# Substitutions in a minibinder against glutathione S-transferase

The target is glutathione S-transferase from Actinomycetota.

Target sequence: MMQPIFHIATVADWEAAQRSGAYTTSTRGRTLAEEGFIHASRTEQVAPVFERYYRDAGEPLVLLVVDPDRLSAEVRVEPVGADTYPHVYGPIDPAAVVEVHPLDADGRWGQSRDQR

Starting binder sequence: MELSPSGRELLRRALREARRRIRRGRSLGRILRAFQELLKRYISEEKVSVAEGQAITVLHFHAVKRLKAEYERANAR

Co-folded model of the target and the binder:
Amino acid sequence: MMQPIFHIATVADWEAAQRSGAYTTSTRGRTLAEEGFIHASRTEQVAPVFERYYRDAGEPLVLLVVDPDRLSAEVRVEPVGADTYPHVYGPIDPAAVVEVHPLDADGRWGQSRDQR
Amino acid sequence: MELSPSGRELLRRALREARRRIRRGRSLGRILRAFQELLKRYISEEKVSVAEGQAITVLHFHAVKRLKAEYERANAR
Repeated sequence: MMQPIFHIATVADWEAAQRSGAYTTSTRGRTLAEEGFIHASRTEQVAPVFERYYRDAGEPLVLLVVDPDRLSAEVRVEPVGADTYPHVYGPIDPAAVVEVHPLDADGRWGQSRDQR
Repeated sequence: MELSPSGRELLRRALREARRRIRRGRSLGRILRAFQELLKRYISEEKVSVAEGQAITVLHFHAVKRLKAEYERANAR
């Protein structure tokens, strides 16, 4: 049982993936075909990824919460510098995305939660 | 999602071959590996555009799902 993994996407790329049935963007401006895998994050890694790669994107962003047990692609936890990150070695089926949260201009997302 | 004419022809030919192997009872794993290797070779050797590489990736993903379903029907034990 794997913990959820997270991916920052532009709204445009997420909507395109819902139409095509496959999400294939790795990081901003790079595709799965170019990188060989899609970059993903643990929850605490989202903020620094936003700062490094997405703060100046100039377009609306969403946070995709991915259930790795629903992926057909292999997920490898691999070292990057002093940390590890999950890398998805294939397209993400939109059905594996269990939550979608808009990000604000500072990379924060709203309450996904909680119940009522 | 646009493929070049050569990309469309390759995909058509690769699917025909994969389906022929399904009808002949070949291993699903070998069929899917051969299919994937043809597309990976095309992407790398033909210097396809970023957009075409992405299109091939999406179409491959869907084609694999279809081939698995076709294999299950043909190979119902």

All structures and binding outcomes here are predictions from a modeled interface, not measurements.

## V50I + F61L

On binder helix 3, V50 grazes target T31 and E34, while F61 rests against target A22, P91 and D93. With V50I + F61L introduced, predicted affinity falls sharply. The variant cannot be placed reliably on the target. Losing the aromatic ring is a plausible cause, though neither substitution is isolated. The starting sequence remains the working design.

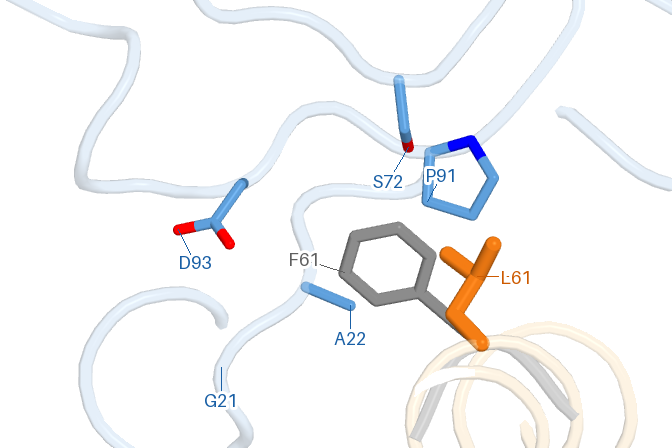
F61L overlaid on the earlier pose, with the old side chain gray, the new one orange, and target G21, A22, S72, P91 and D93 blue. Here and below, any dashes link polar atoms that lie close in one sampled model; the text counts only contacts that most of the models share.

## G53K + K65I

Binder G53 lightly touches target A33, and binder K65 forms a salt bridge with target D93. After G53K + K65I, the binder is expected to bind far more loosely. No dependable pose emerges. Isoleucine cannot pair with aspartate, and lysine may crowd the space at position 53.

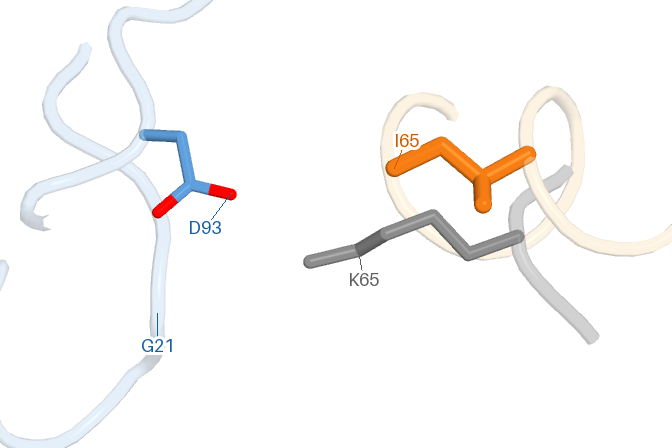
K65I beside target G21 and D93.

## T57S + F61V

Binder T57 contacts target T24 and L32, while binder F61 covers target A22, P91 and D93. When introduced, T57S + F61V severely impairs predicted binding. The binder's placement becomes uncertain, perhaps because the smaller side chains bury too little nonpolar surface.

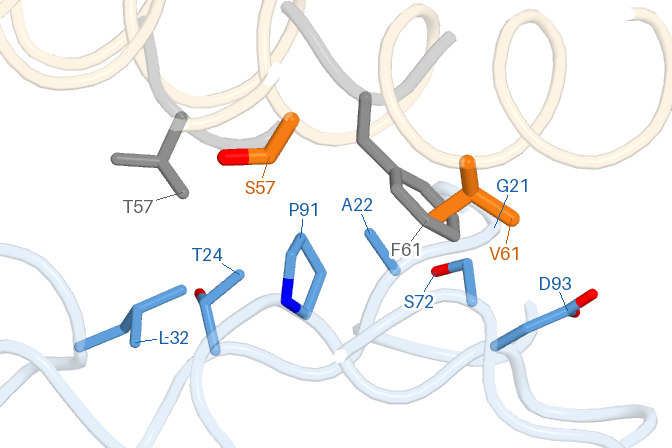
T57S and F61V with target G21, A22, T24, L32, S72, P91 and D93.

## L32H

Consider L32H, on binder helix 2, where the leucine has no stable target contact. Relative to the working design, predicted affinity is greatly raised. Binder H32 lies against target S72 and hydrogen bonds to it. Binder L28 now also meets that serine, and binder G29 forms a backbone-to-backbone hydrogen bond with it.

The polar ring probably anchors helix 2, outweighing apparent costs: binder R33 approaches the like-charged target R76, and binder T57 loses its packing against target L32. L32H enters the working design.

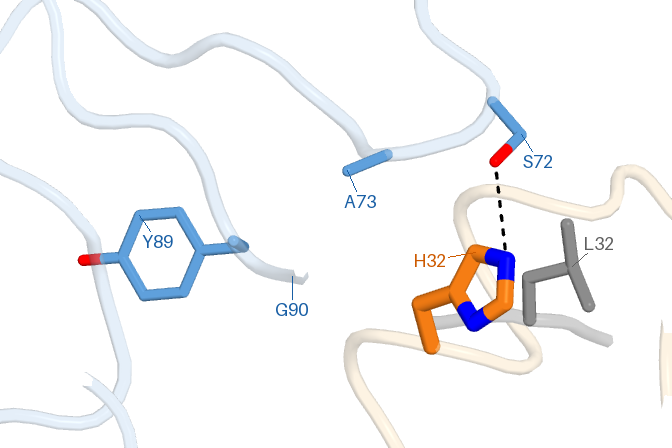
L32H, with the old binder overlaid on the new pose, near target S72, A73, Y89 and G90.

## V58L + K65E

Binder V58 touches target A22, and binder K65 pairs with target D93. With V58L + K65E introduced, computed affinity drops steeply. Leucine keeps the alanine contact, but glutamate puts negative charge beside the aspartate. Repulsion in place of attraction is the likelier cause.

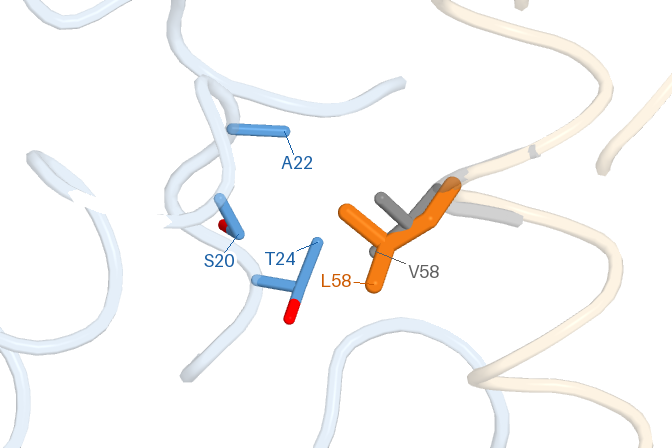
V58L beside target S20, A22 and T24.

## H62S

Binder H62 hydrogen bonds to the backbone of target S20 and rests on target G21. After H62S, the binder is predicted to bind more loosely. Serine holds neither contact, probably because it is too short. Elsewhere, binder K65 gains a hydrogen bond to the target G21 backbone, while binder T57 loses its packing against target P91.

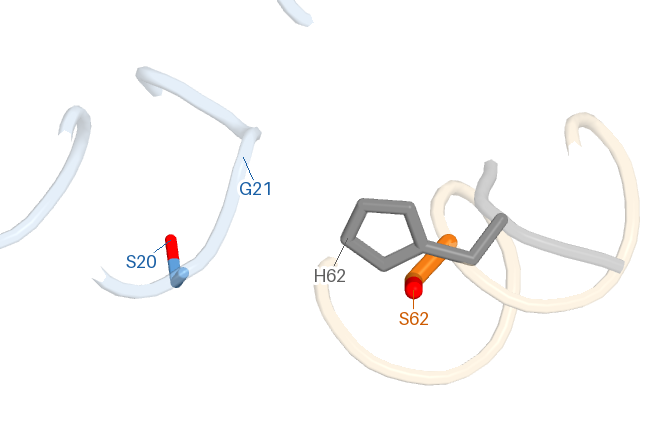
H62S beside target S20 and G21.

## Q54L

Binder Q54 hydrogen bonds to target T24 and to the backbone of target T24 and A33, while packing against target T31 and A33. In this binder, Q54L impairs modeled binding. Leucine preserves the packing but has no amide, which suggests that the hydrogen bonds are what make glutamine valuable here.

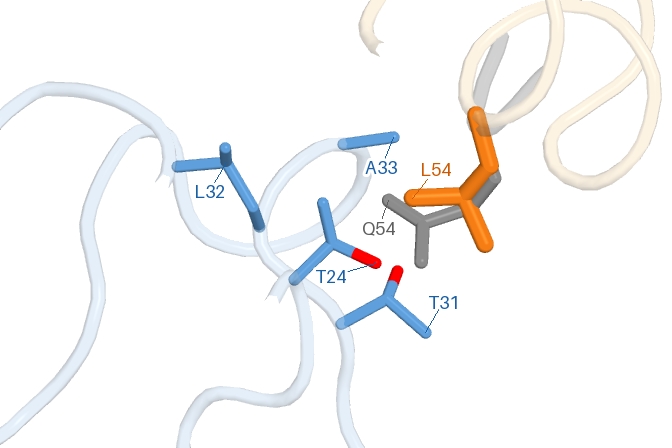
Q54L among target T24, T31, L32 and A33.

## Q36N + G53M

Consider Q36N + G53M, where binder Q36 leans on target L32 and binder G53 brushes target A33. Predicted affinity is greatly lowered. The pose changes: binder N36 has no lasting contact, and binder M53 meets target W109 and G110. Methionine may not fit the original arrangement, although shortening the glutamine could also contribute.

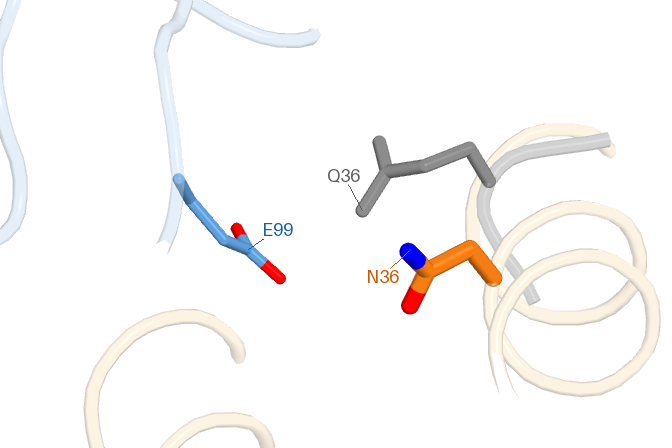
Q36N, with the old binder overlaid on the new pose, near target E99.

## G29K + I43F

Binder G29 shares a backbone hydrogen bond with target S72, and binder I43 contacts target A33. With G29K + I43F introduced, predicted affinity falls. Both contacts survive, and binder K29 adds a hydrogen bond to the target L71 backbone and packing against target A73 and E74. The contacts do not explain the decline.

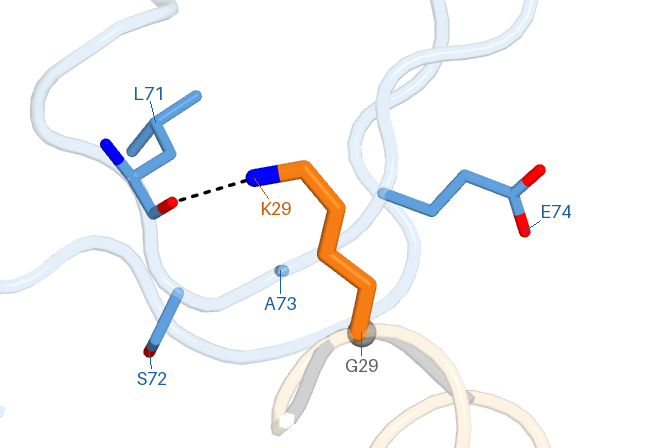
G29K beside target L71, S72, A73 and E74.

## R33K

Binder R33 forms a salt bridge with target E74 and lies against target Y89 and the like-charged R76. After R33K, the binder is expected to bind about as before. Lysine keeps the packing and the nearby like charge but loses the salt bridge, which may therefore contribute little. The working design keeps arginine.

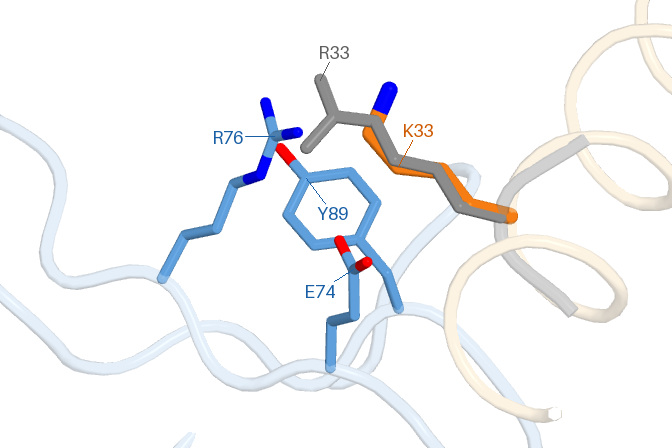
R33K with target E74, R76 and Y89.

## V58Y

Binder V58 sits against target A22. When introduced, V58Y weakens predicted binding. Tyrosine spreads across target S20, A22 and T24 and hydrogen bonds to the threonine, so lost contacts are not the explanation. The ring may be too bulky to sit comfortably here.

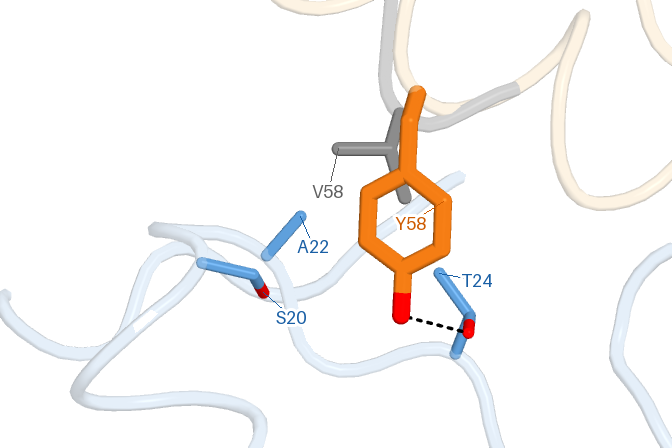
V58Y beside target S20, A22 and T24.

## L39V + S44R

Consider L39V + S44R on binder helix 2, where L39 touches target A33 and S44 has no persistent partner on the target. Relative to the working design, computed affinity is raised. Valine keeps the alanine contact, and arginine makes no stable contact.

Elsewhere, binder K40 and V50 settle against target E34 and T31, respectively, while binder T57 eases away from target P91. A subtle reseating of the helices may explain the gain, but neither substitution can be credited alone. Both enter the working design.

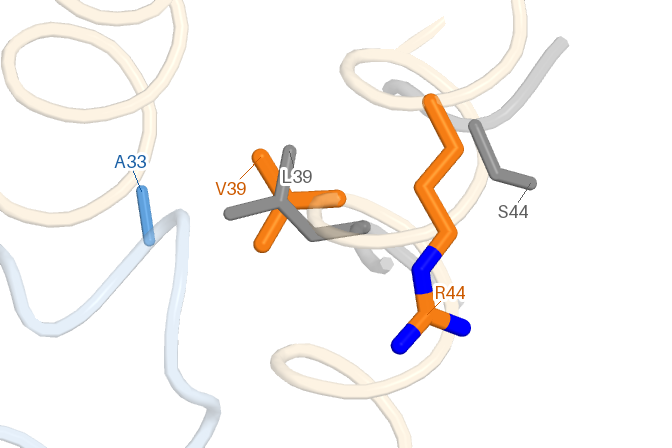
L39V and S44R with target A33.

## T57I + H62N

Binder T57 now only skims target T24, L32, A33 and P91, while binder H62 engages target S20 and G21. With T57I + H62N introduced, predicted affinity falls sharply. No reliable pose is found. Isoleucine may crowd the interface, or asparagine may fail to replace the histidine's hydrogen bond.

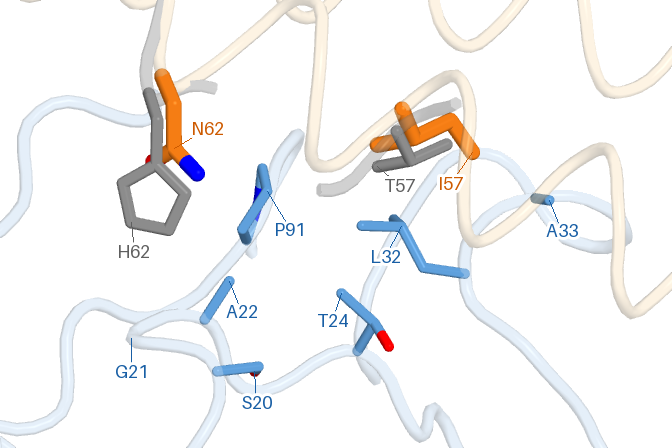
T57I and H62N overlaid on the earlier pose, with target S20, G21, A22, T24, L32, A33 and P91.

## L28V + F61V

Binder L28 touches target S72, and binder F61 spans target A22, P91 and D93. After L28V + F61V, the binder is predicted to bind more loosely. Binder V28 still meets the serine, but V61 reaches only the proline, which binder H32 now also touches. Binder V58 and H62 lose their packing against target A22 and G21, suggesting that the phenyl ring helps seat its neighbors.

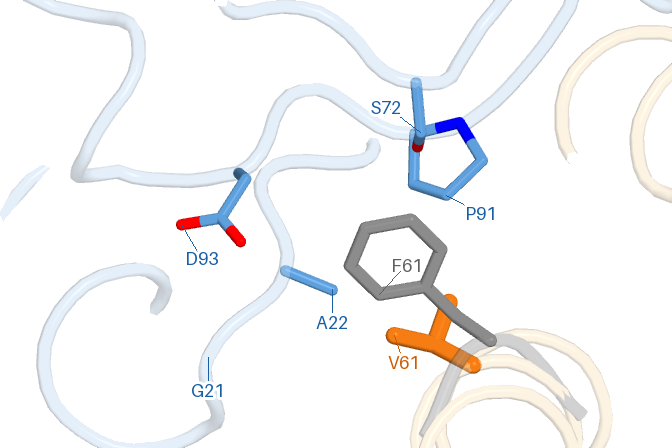
F61V with target G21, A22, S72, P91 and D93.

## A34E + H62N

Binder A34 makes no regular target contact, whereas binder H62 holds target S20 and G21. In this binder, A34E + H62N greatly impairs modeled binding. The pose shifts, and neither new residue keeps a steady contact. Given the H62S result, losing histidine probably contributes.

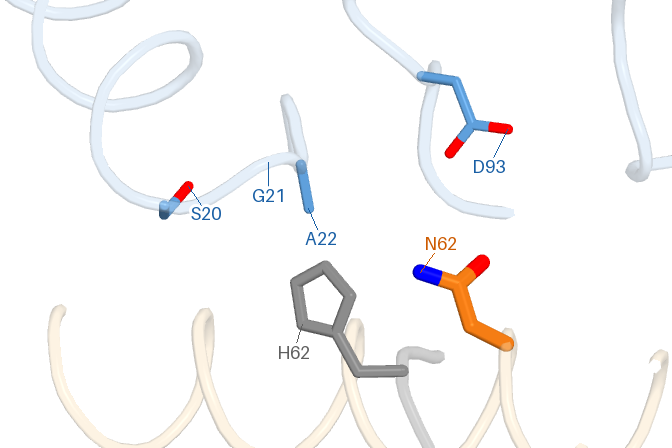
H62N with target S20, G21, A22 and D93.

## L67M

Consider L67M, at a binder helix 3 position with no sustained target contact. Predicted affinity is essentially unchanged. Methionine also stays out of the interface, which probably explains the tolerance. The working design keeps leucine.

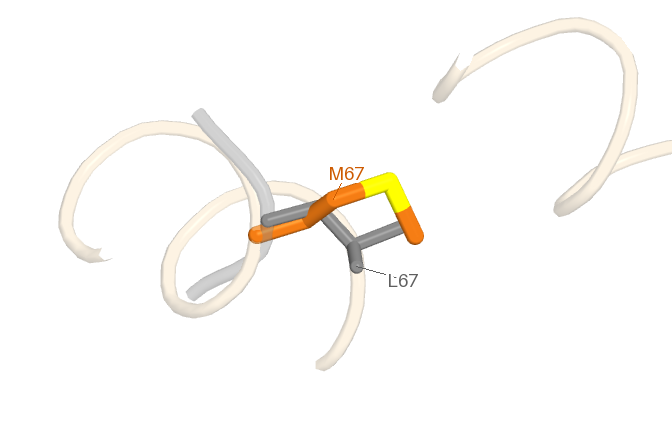
L67M, with no target residue near enough to draw.

## H32Y + V58I

Binder H32 hydrogen bonds to target S72 and packs against it and target A73; binder V58 touches target A22. With H32Y + V58I introduced, computed affinity holds roughly steady. Tyrosine keeps the packing without the hydrogen bond, and isoleucine adds contact with target S20. Ring packing may suffice at position 32, or the effects may cancel. Neither substitution is kept.

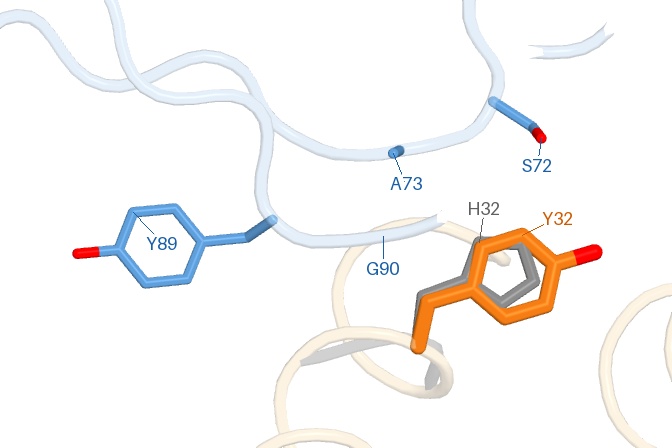
H32Y near target S72, A73, Y89 and G90.

## E46G

Binder E46 lies in a loop without stable target contact. After E46G, the binder is expected to bind much as before. Glycine likewise makes no lasting contact, so the position appears unimportant to the interface. The working design is unchanged.

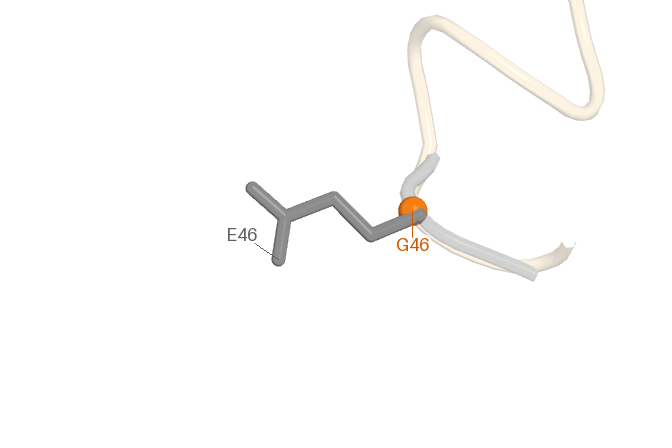
E46G, with no target residue near enough to draw.

## What the target wants from a binder

The best design carries L32H + L39V + S44R. Its interface is modeled with confidence, and it is predicted to bind far better than the start.

Final sequence: MELSPSGRELLRRALREARRRIRRGRSLGRIHRAFQELVKRYIREEKVSVAEGQAITVLHFHAVKRLKAEYERANAR

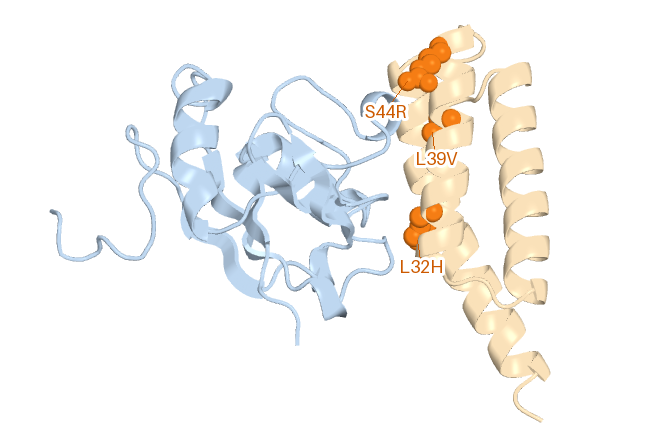
The final complex, with the target pale blue, the binder pale orange and the substituted side chains as orange spheres.

The predictions favor a binder that engages the target's loops and short helix through helices 2 and 3. On binder helix 3, they favor glutamine at 54 for hydrogen bonds to target T24 and A33, and histidine at 62 to reach the target S20 backbone. A compact aliphatic residue suits position 58. Paired substitutions suggest, less directly, an aromatic ring at 61 over target P91 and a positive charge at 65 opposite target D93.

On binder helix 2, histidine at 32, against target S72, gives the clearest predicted gain, and tyrosine may serve too. Valine at 39 and arginine at 44 are favored together, while position 33 accepts arginine or lysine.

The predictions disfavor removing the binder's hydrogen-bonding groups at 54 or 62 and placing tyrosine at 58. With less certainty, they also disfavor long side chains at 53, smaller ones at 61 and negative charge at 65. Added contacts alone do not ensure better predicted binding.